Minibinder variants against orotate phosphoribosyltransferase

The binder covers a largely hydrophobic surface of orotate phosphoribosyltransferase, where helices, strands and loops present methionine, leucine, isoleucine and proline side chains alongside some aromatic, polar and charged ones.

Target sequence: MTVIESSAVINLPVEKVYAFLADLNNHQQLMPENIYNWSSTVDEASFTIQNMAKLAIKISSRIENQELIAIPTEKAPFDIELKWTVADNGDGSTTAKHIVSAELNMMMKMLASGPLQKLVDYETERLQAILG

The starting binder is a helical protein of 93 residues: NPTVHAAVRFFRRAAGRLDGIPGLEDLLQAVEGVMLVVPFRLIAFAPDRARNGGTLTPESAAANADDIEVYRQLRKIQRRVQRKLRRARRAAQ

Predicted starting complex, target first:
Amino acid sequence: MTVIESSAVINLPVEKVYAFLADLNNHQQLMPENIYNWSSTVDEASFTIQNMAKLAIKISSRIENQELIAIPTEKAPFDIELKWTVADNGDGSTTAKHIVSAELNMMMKMLASGPLQKLVDYETERLQAILG
Amino acid sequence: NPTVHAAVRFFRRAAGRLDGIPGLEDLLQAVEGVMLVVPFRLIAFAPDRARNGGTLTPESAAANADDIEVYRQLRKIQRRVQRKLRRARRAAQ
Repeated sequence: MTVIESSAVINLPVEKVYAFLADLNNHQQLMPENIYNWSSTVDEASFTIQNMAKLAIKISSRIENQELIAIPTEKAPFDIELKWTVADNGDGSTTAKHIVSAELNMMMKMLASGPLQKLVDYETERLQAILG
Repeated sequence: NPTVHAAVRFFRRAAGRLDGIPGLEDLLQAVEGVMLVVPFRLIAFAPDRARNGGTLTPESAAANADDIEVYRQLRKIQRRVQRKLRRARRAAQ
């Protein structure tokens, strides 16, 4: 199991950060500019990378003001889980953490671990830039 | 990236050698796995583009073009393996 994660401190209460993340319509703003064909609802999202791979996800579970888990909507060639957690820091700010877990073989891990880390870092940096 | 080109070479050779259903199914899963992860390499350049006013360096642009071509080659291999699987499954009926 390959686990890739990143976190950021957001200067908003946990309820506001969770509410933003809990609506997948808001996730387009977290993605890099070079994705295409974004389509979403509160519970689902899909997009295409360079007219190559279509990725489609759905929320599989929610724990209010704590976490969100998303999984592929269709059978993927390997198991993958996308998680967000939020934790109240006690000072009016929130720690948001993005966690990607995937069953990658050695070759896929070598190809994707660096890029996935950059993507997860980018998403958390975008979240902080948007919300404060 | 020499790793993605090595993967294409390996998959292409395996697609030519394998004729059995279990081996072809395993190969197809491996090819599709790499086809899913290669595009993430393309989006990993977004932070560099933001810092450089929306442009890639020549080195990053070359790597980006390589990954696009690798994906096209992987799709050809995927289609070949899918055709061999359909044929093998019909022959086993």

All structures here are predicted, and every binding outcome is computed from them rather than measured. Each design is made from the parent, meaning the best sequence so far, and compared with it.

1. What does Ile43Met, in the binder's second helix, do? Result: Predicted binding is much stronger, and this design becomes the parent. Like isoleucine, methionine lies against target Pro32, Ile49 and Leu119, but it also reaches Ile35 and Phe47, and a backbone hydrogen bond replaces the packing on target Asn34. Nearby, binder Ala46 and Asp48 gain contact with target Asn34 and Lys118, respectively. A longer, unbranched side chain probably fits this hydrophobic pocket better.

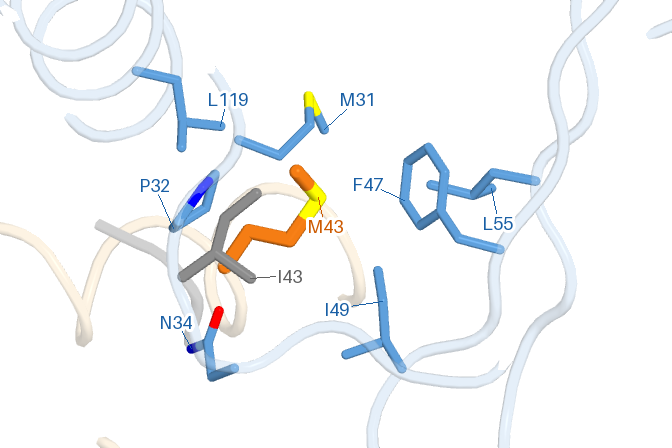
Ile43Met, with the old side chain in gray, the new one in orange, and target residues including Pro32, Phe47, Ile49 and Leu119 in blue. These views use one predicted model apiece and draw its polar contacts as dashes; only those that persist from model to model count as bonds in the text.

2. How does Glu32Ala, also in helix 2, fare? Result: It is strongly disfavored by the calculation, so the parent stays. Both side chains touch Pro77 in a target loop, but binder Val37 loses its contact with target Phe78. The longer glutamate may help seat this stretch of helix against the loop.

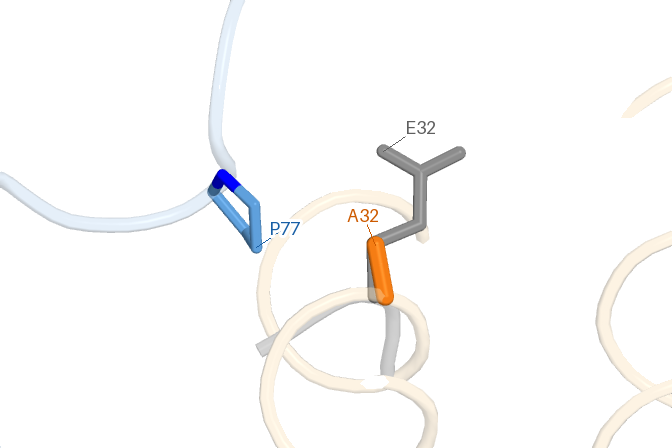
Glu32Ala beside target Pro77.

3. Does Gln29Leu, a polar-to-hydrophobic mutation in helix 2, make a difference? Result: Predicted binding is about the same, and the parent is kept. Either residue only grazes target Pro77, so leucine seems to have little surface to bury here.

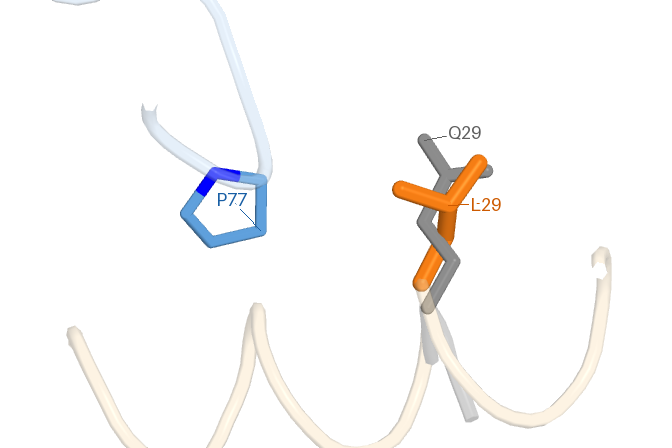
Gln29Leu with target Pro77.

4. What follows from Arg49Pro in helix 2? Result: The design underperforms by a wide margin in silico and is set aside. Arginine forms a salt bridge with target Glu33, whereas proline has no lasting target contact. Binder Phe45 gains contact with target Lys118, but binder Asp48 loses its salt bridge to that lysine and binder Val37 leaves target Phe78. Proline lacks a backbone amide hydrogen and may distort the helix, which could account for these wider changes.

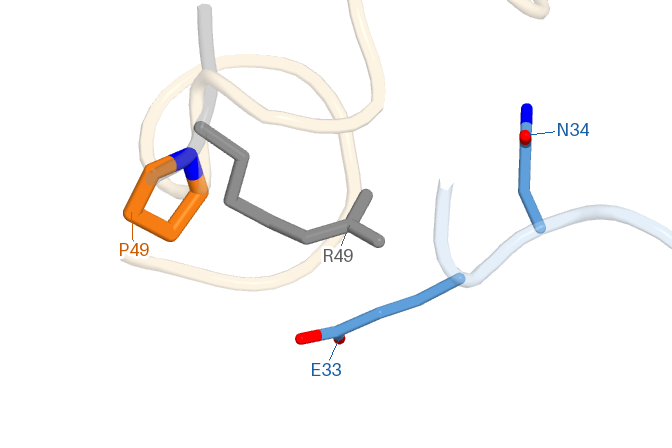
Arg49Pro near target Glu33 and Asn34.

5. What happens when Asp48Asn removes a charge from helix 2? Result: The mutation is expected to reduce affinity and is not kept. Aspartate rests against target Lys118 and forms a salt bridge with it, while the similarly sized asparagine hardly meets it. Binder Ala46 also loses target Pro32. The negative charge appears to be what suits this site.

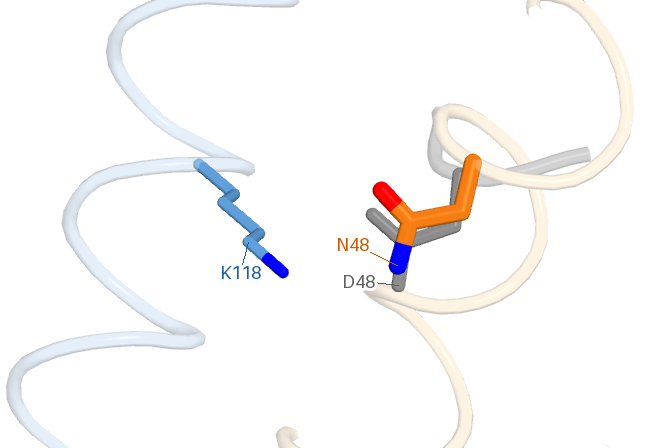
Asp48Asn and target Lys118.

6. How does the calculation treat Ala46His in helix 2? Result: Predicted binding is much weaker, and alanine stays. Alanine sits against target Pro32 and Asn34. Histidine keeps Pro32 but exchanges Asn34 for target Glu33 and Tyr122. Its ring may be too bulky or too polar to lie comfortably against this loop, despite the new contacts.

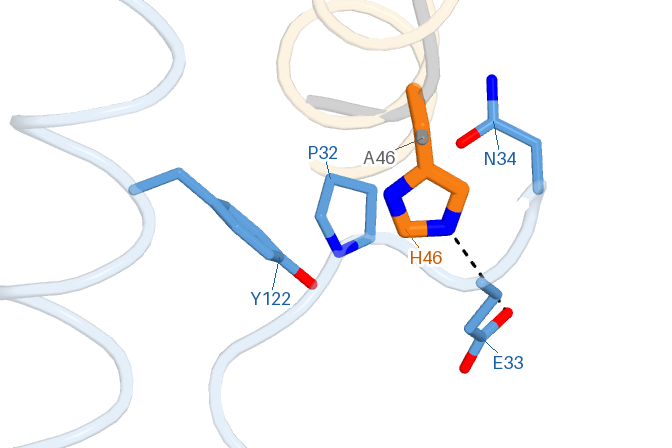
Ala46His among target Pro32, Glu33, Asn34 and Tyr122.

7. What is the effect of Val4Leu/Pro47Val, in helices 1 and 2? Result: The pair outperforms the parent in silico, and both mutations are carried forward. Binder Leu4 covers target Leu111 as valine does, while binder Val47 keeps target Tyr122 and adds Pro32 and Lys118. Binder Thr3 and Leu36 pick up target Met107 and Leu55, respectively, although binder Met43 loses target Phe47 and its hydrogen bond to Asn34, and binder Ala44 loses target Leu119. Fuller packing or a more regular helix could explain the gain, but neither mutation is tested alone.

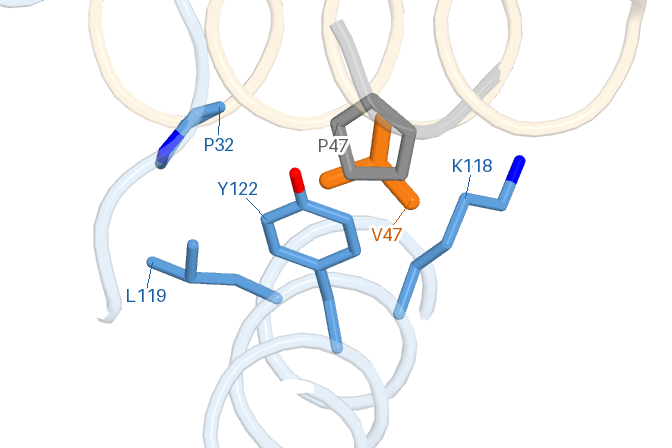
Pro47Val with target Pro32, Lys118, Leu119 and Tyr122.

8. How does an aromatic ring in helix 2, through Leu42Phe, compare? Result: It is disfavored by the calculation, and leucine remains. Both residues contact target Gln50 and Met52 and make a backbone hydrogen bond to target Asn34. The contacts do not explain the difference.

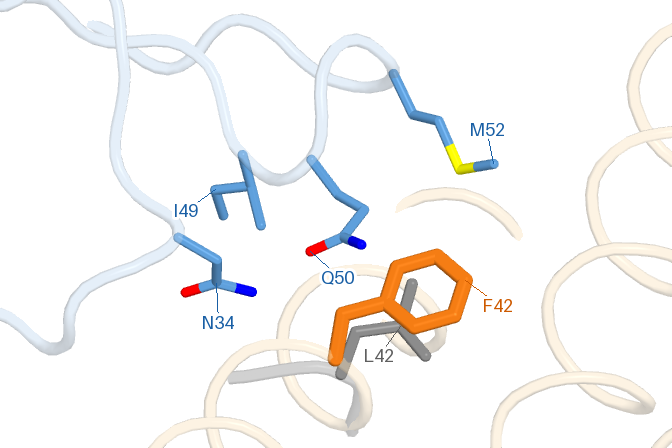
Leu42Phe alongside target Asn34, Ile49, Gln50 and Met52.

9. What does shortening a helix 2 side chain with Arg49Ala do? Result: Computed binding is essentially unchanged, so the parent stands. The salt bridge to target Glu33 disappears, and alanine makes no stable contact in its place. That bridge therefore looks dispensable, and its loss alone is unlikely to explain the result for Arg49Pro.

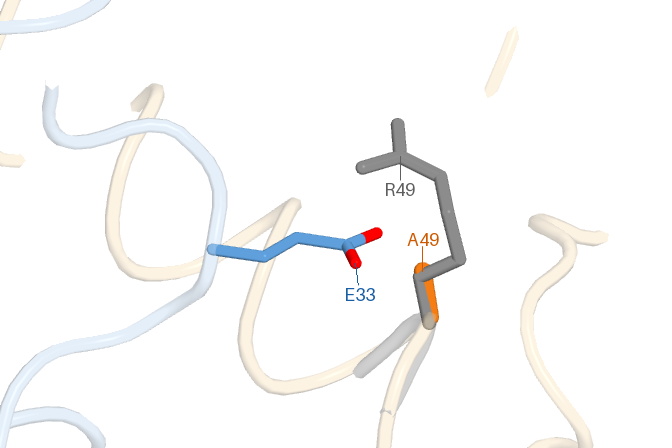
Arg49Ala near target Glu33.

10. What about Ala7Leu in helix 1? Result: Predicted binding is weaker, and the mutation is dropped. Either residue touches target Met107, and the differences arise in helix 2. Binder Phe40 gains target Ile49, but binder Gln29 loses its hydrogen bond to the backbone of target Pro77, binder Glu32 leaves that proline, and binder Leu36 leaves target Leu55. The added bulk may shift how the binder sits.

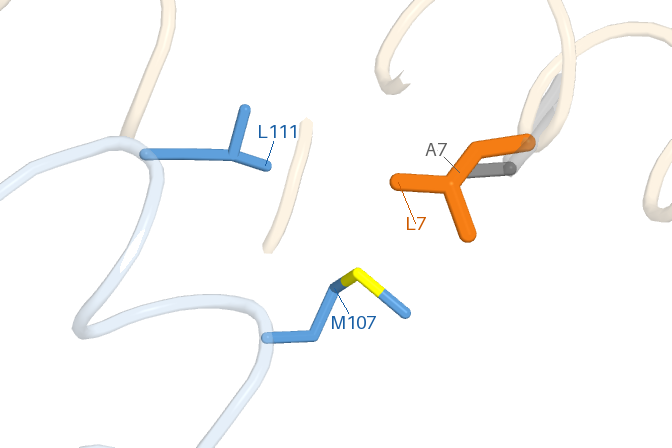
Ala7Leu with target Met107 and Leu111.

11. Where does Ala44Gly/Tyr71Phe, in helices 2 and 3, rank? Result: It comes out about level with the parent in silico and is not adopted. Alanine nestles against target Pro115 and Lys118, which glycine only brushes. Phenylalanine still lies on target Met52 but lacks the hydroxyl that bonds to its backbone. Binder Phe40 meanwhile trades target Leu55 for Ile49 and Phe78. The losses may be minor, or offset by this repacking.

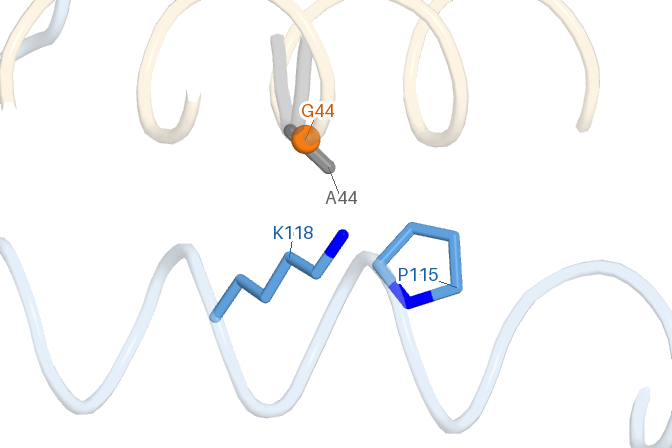
Ala44Gly beside target Pro115 and Lys118.

12. Does Leu36Tyr in helix 2 alter the prediction? Result: Expected affinity hardly moves, and the parent is retained. Tyrosine keeps leucine's contacts with target Leu55, Pro77 and Phe78 and extends to Ala76 and Ile80. Binder Ala46, Ile68 and Tyr71 also gain contacts. However, binder Ala7 loses target Met107, and the Gln29 hydrogen bond and Glu32 contact from the binder to target Pro77 disappear. Gains and losses plausibly cancel.

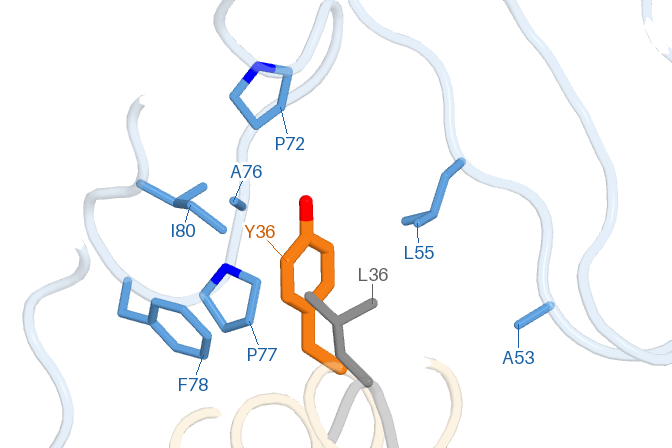
Loop and strand residues of the target, including Leu55, Pro77, Phe78 and Ile80, around Leu36Tyr.

13. What does Tyr71Phe in helix 3 do on its own? Result: The calculation finds no real difference, and the parent stays. The ring still rests on target Met52 without the hydrogen bond to its backbone, suggesting that the hydroxyl contributes little.

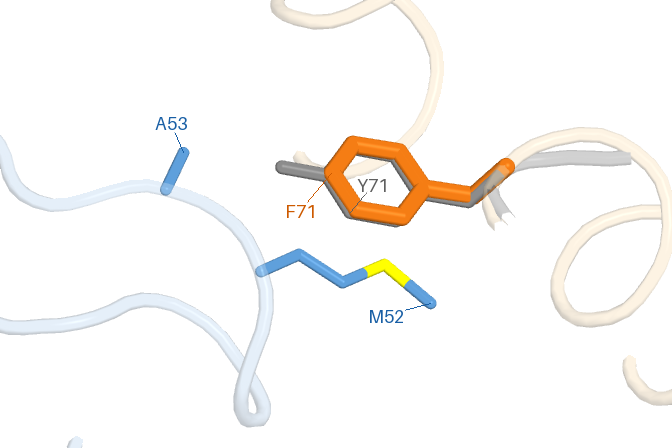
Tyr71Phe next to target Met52 and Ala53.

14. How does Ala44Arg in helix 2 turn out? Result: It is expected to reduce affinity sharply and is discarded. Arginine touches target Pro115 and Lys118 just as alanine does. Binder Phe40 and Ala46 gain contacts, but binder Leu42 loses its backbone hydrogen bond to target Asn34, and binder Leu36 and Asp48 lose their packing against target Leu55 and Lys118, respectively. A long, positive side chain probably crowds the site and may repel the lysine.

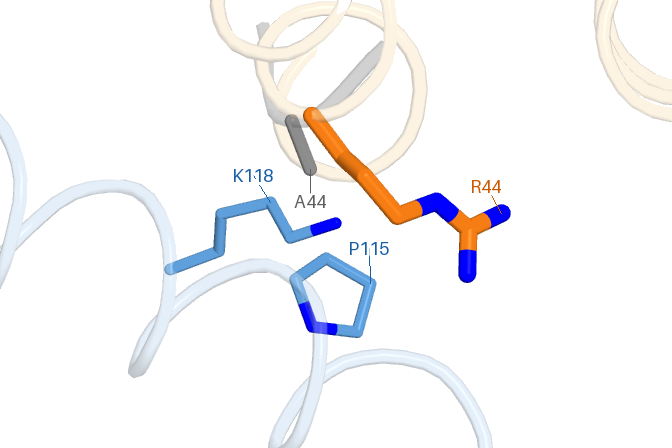
Ala44Arg with target Pro115 and Lys118.

15. What comes of Ile68Ala in helix 3? Result: Modelled binding is similar to that of the parent, which is kept. Isoleucine leans on target Met52, while alanine scarcely reaches it. This contact seems to matter little, perhaps because binder Leu42 and Tyr71 also cover the methionine.

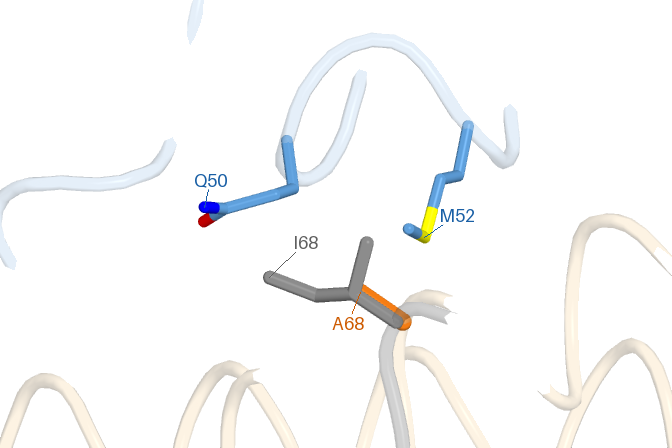
Ile68Ala near target Gln50 and Met52.

16. How does Ala50Asp/Tyr71Phe, in helices 2 and 3, perform? Result: The pair is neither favored nor disfavored by the calculation, leaving the parent in place. Aspartate forms a hydrogen bond with target Tyr122, which alanine only skims. Phenylalanine again loses the bond to the backbone of target Met52, and binder Arg75 now supplies one. Since Tyr71Phe alone is neutral, the aspartate's bond appears to add little, possibly because it competes with water.

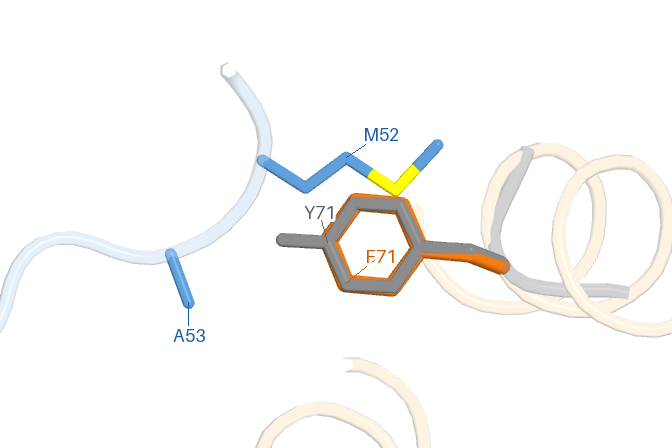
The Tyr71Phe mutation of this pair, with target Met52 and Ala53.

17. What if helix 2 takes a hydrophobic residue through Arg49Leu? Result: Predicted binding is far weaker, so arginine stays. Leucine gives up the salt bridge to target Glu33 and finds no steady partner, but the same is true of the tolerated alanine. Here, binder Leu56 also engages target Glu33, binder Val37 loses target Phe78, and binder Arg41 loses both its packing and its hydrogen bond with target Leu111. Leucine may encourage a rearrangement that loosens the central interface.

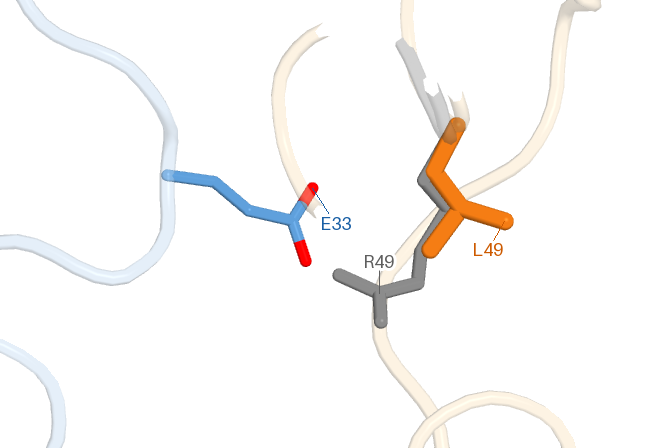
Arg49Leu and target Glu33.

18. What does Pro39Leu in helix 2 bring? Result: It is favored by the calculation and becomes the parent. Leucine keeps proline's contacts with target strand residues Ile49 and Ala53 but not Met52. Binder Phe40 moves from target Leu55 to Ile80, binder Gln29 settles against target Pro77, and binder Arg75 bonds to the backbone of target Met52. Binder Leu36 and Leu42 lose target Leu55 and Met52, respectively. With contacts both gained and lost, the benefit may come from a more regular helix that remains hydrophobic here.

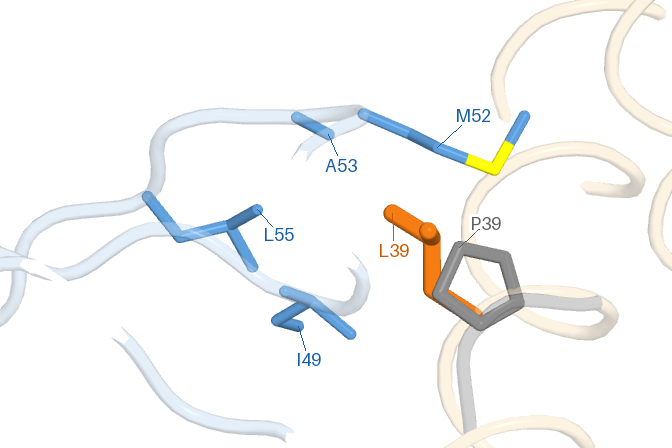
Pro39Leu among target Ile49, Met52, Ala53 and Leu55.

The best design of the series carries Val4Leu/Pro39Leu/Ile43Met/Pro47Val. It far outperforms the starting binder in silico, and its interface is predicted with confidence.

Final sequence: NPTLHAAVRFFRRAAGRLDGIPGLEDLLQAVEGVMLVVLFRLMAFAVDRARNGGTLTPESAAANADDIEVYRQLRKIQRRVQRKLRRARRAAQ

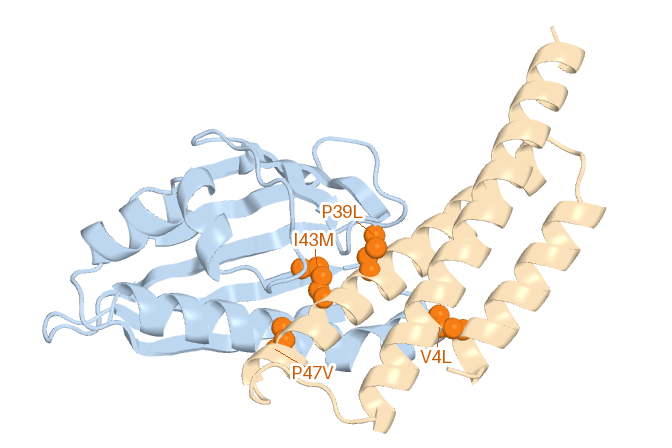
The whole final complex, with the target in pale blue, the binder in pale orange, and side chains that differ from the start as orange spheres.

What does this target want from a binder? The predictions favor a hydrophobic face on helix 2, where binder Leu36, Val37, Leu39, Phe40 and Met43 cover target Ile49, Phe78, Leu111, Leu119 and their neighbors. Helix 1 adds contacts with target Met107 and Leu111, and helix 3 with target Met52. Flexible methionine at binder position 43 gives the largest predicted gain. Leucine is preferred to proline at 39 and to phenylalanine at 42, while Leu4 and Val47 are favored as a pair.

Around that face, the calculation favors keeping binder Glu32 beside target Pro77 and a negative charge at binder position 48 opposite target Lys118. Binder positions 7, 44 and 46 are best left small, avoiding leucine, arginine and histidine, respectively. Position 49 accepts arginine or alanine, but proline and leucine are strongly disfavored. The mutations tried at binder positions 29, 36, 50, 68 and 71 leave predicted binding about the same, so an extra contact or hydrogen bond is not in itself expected to enhance affinity.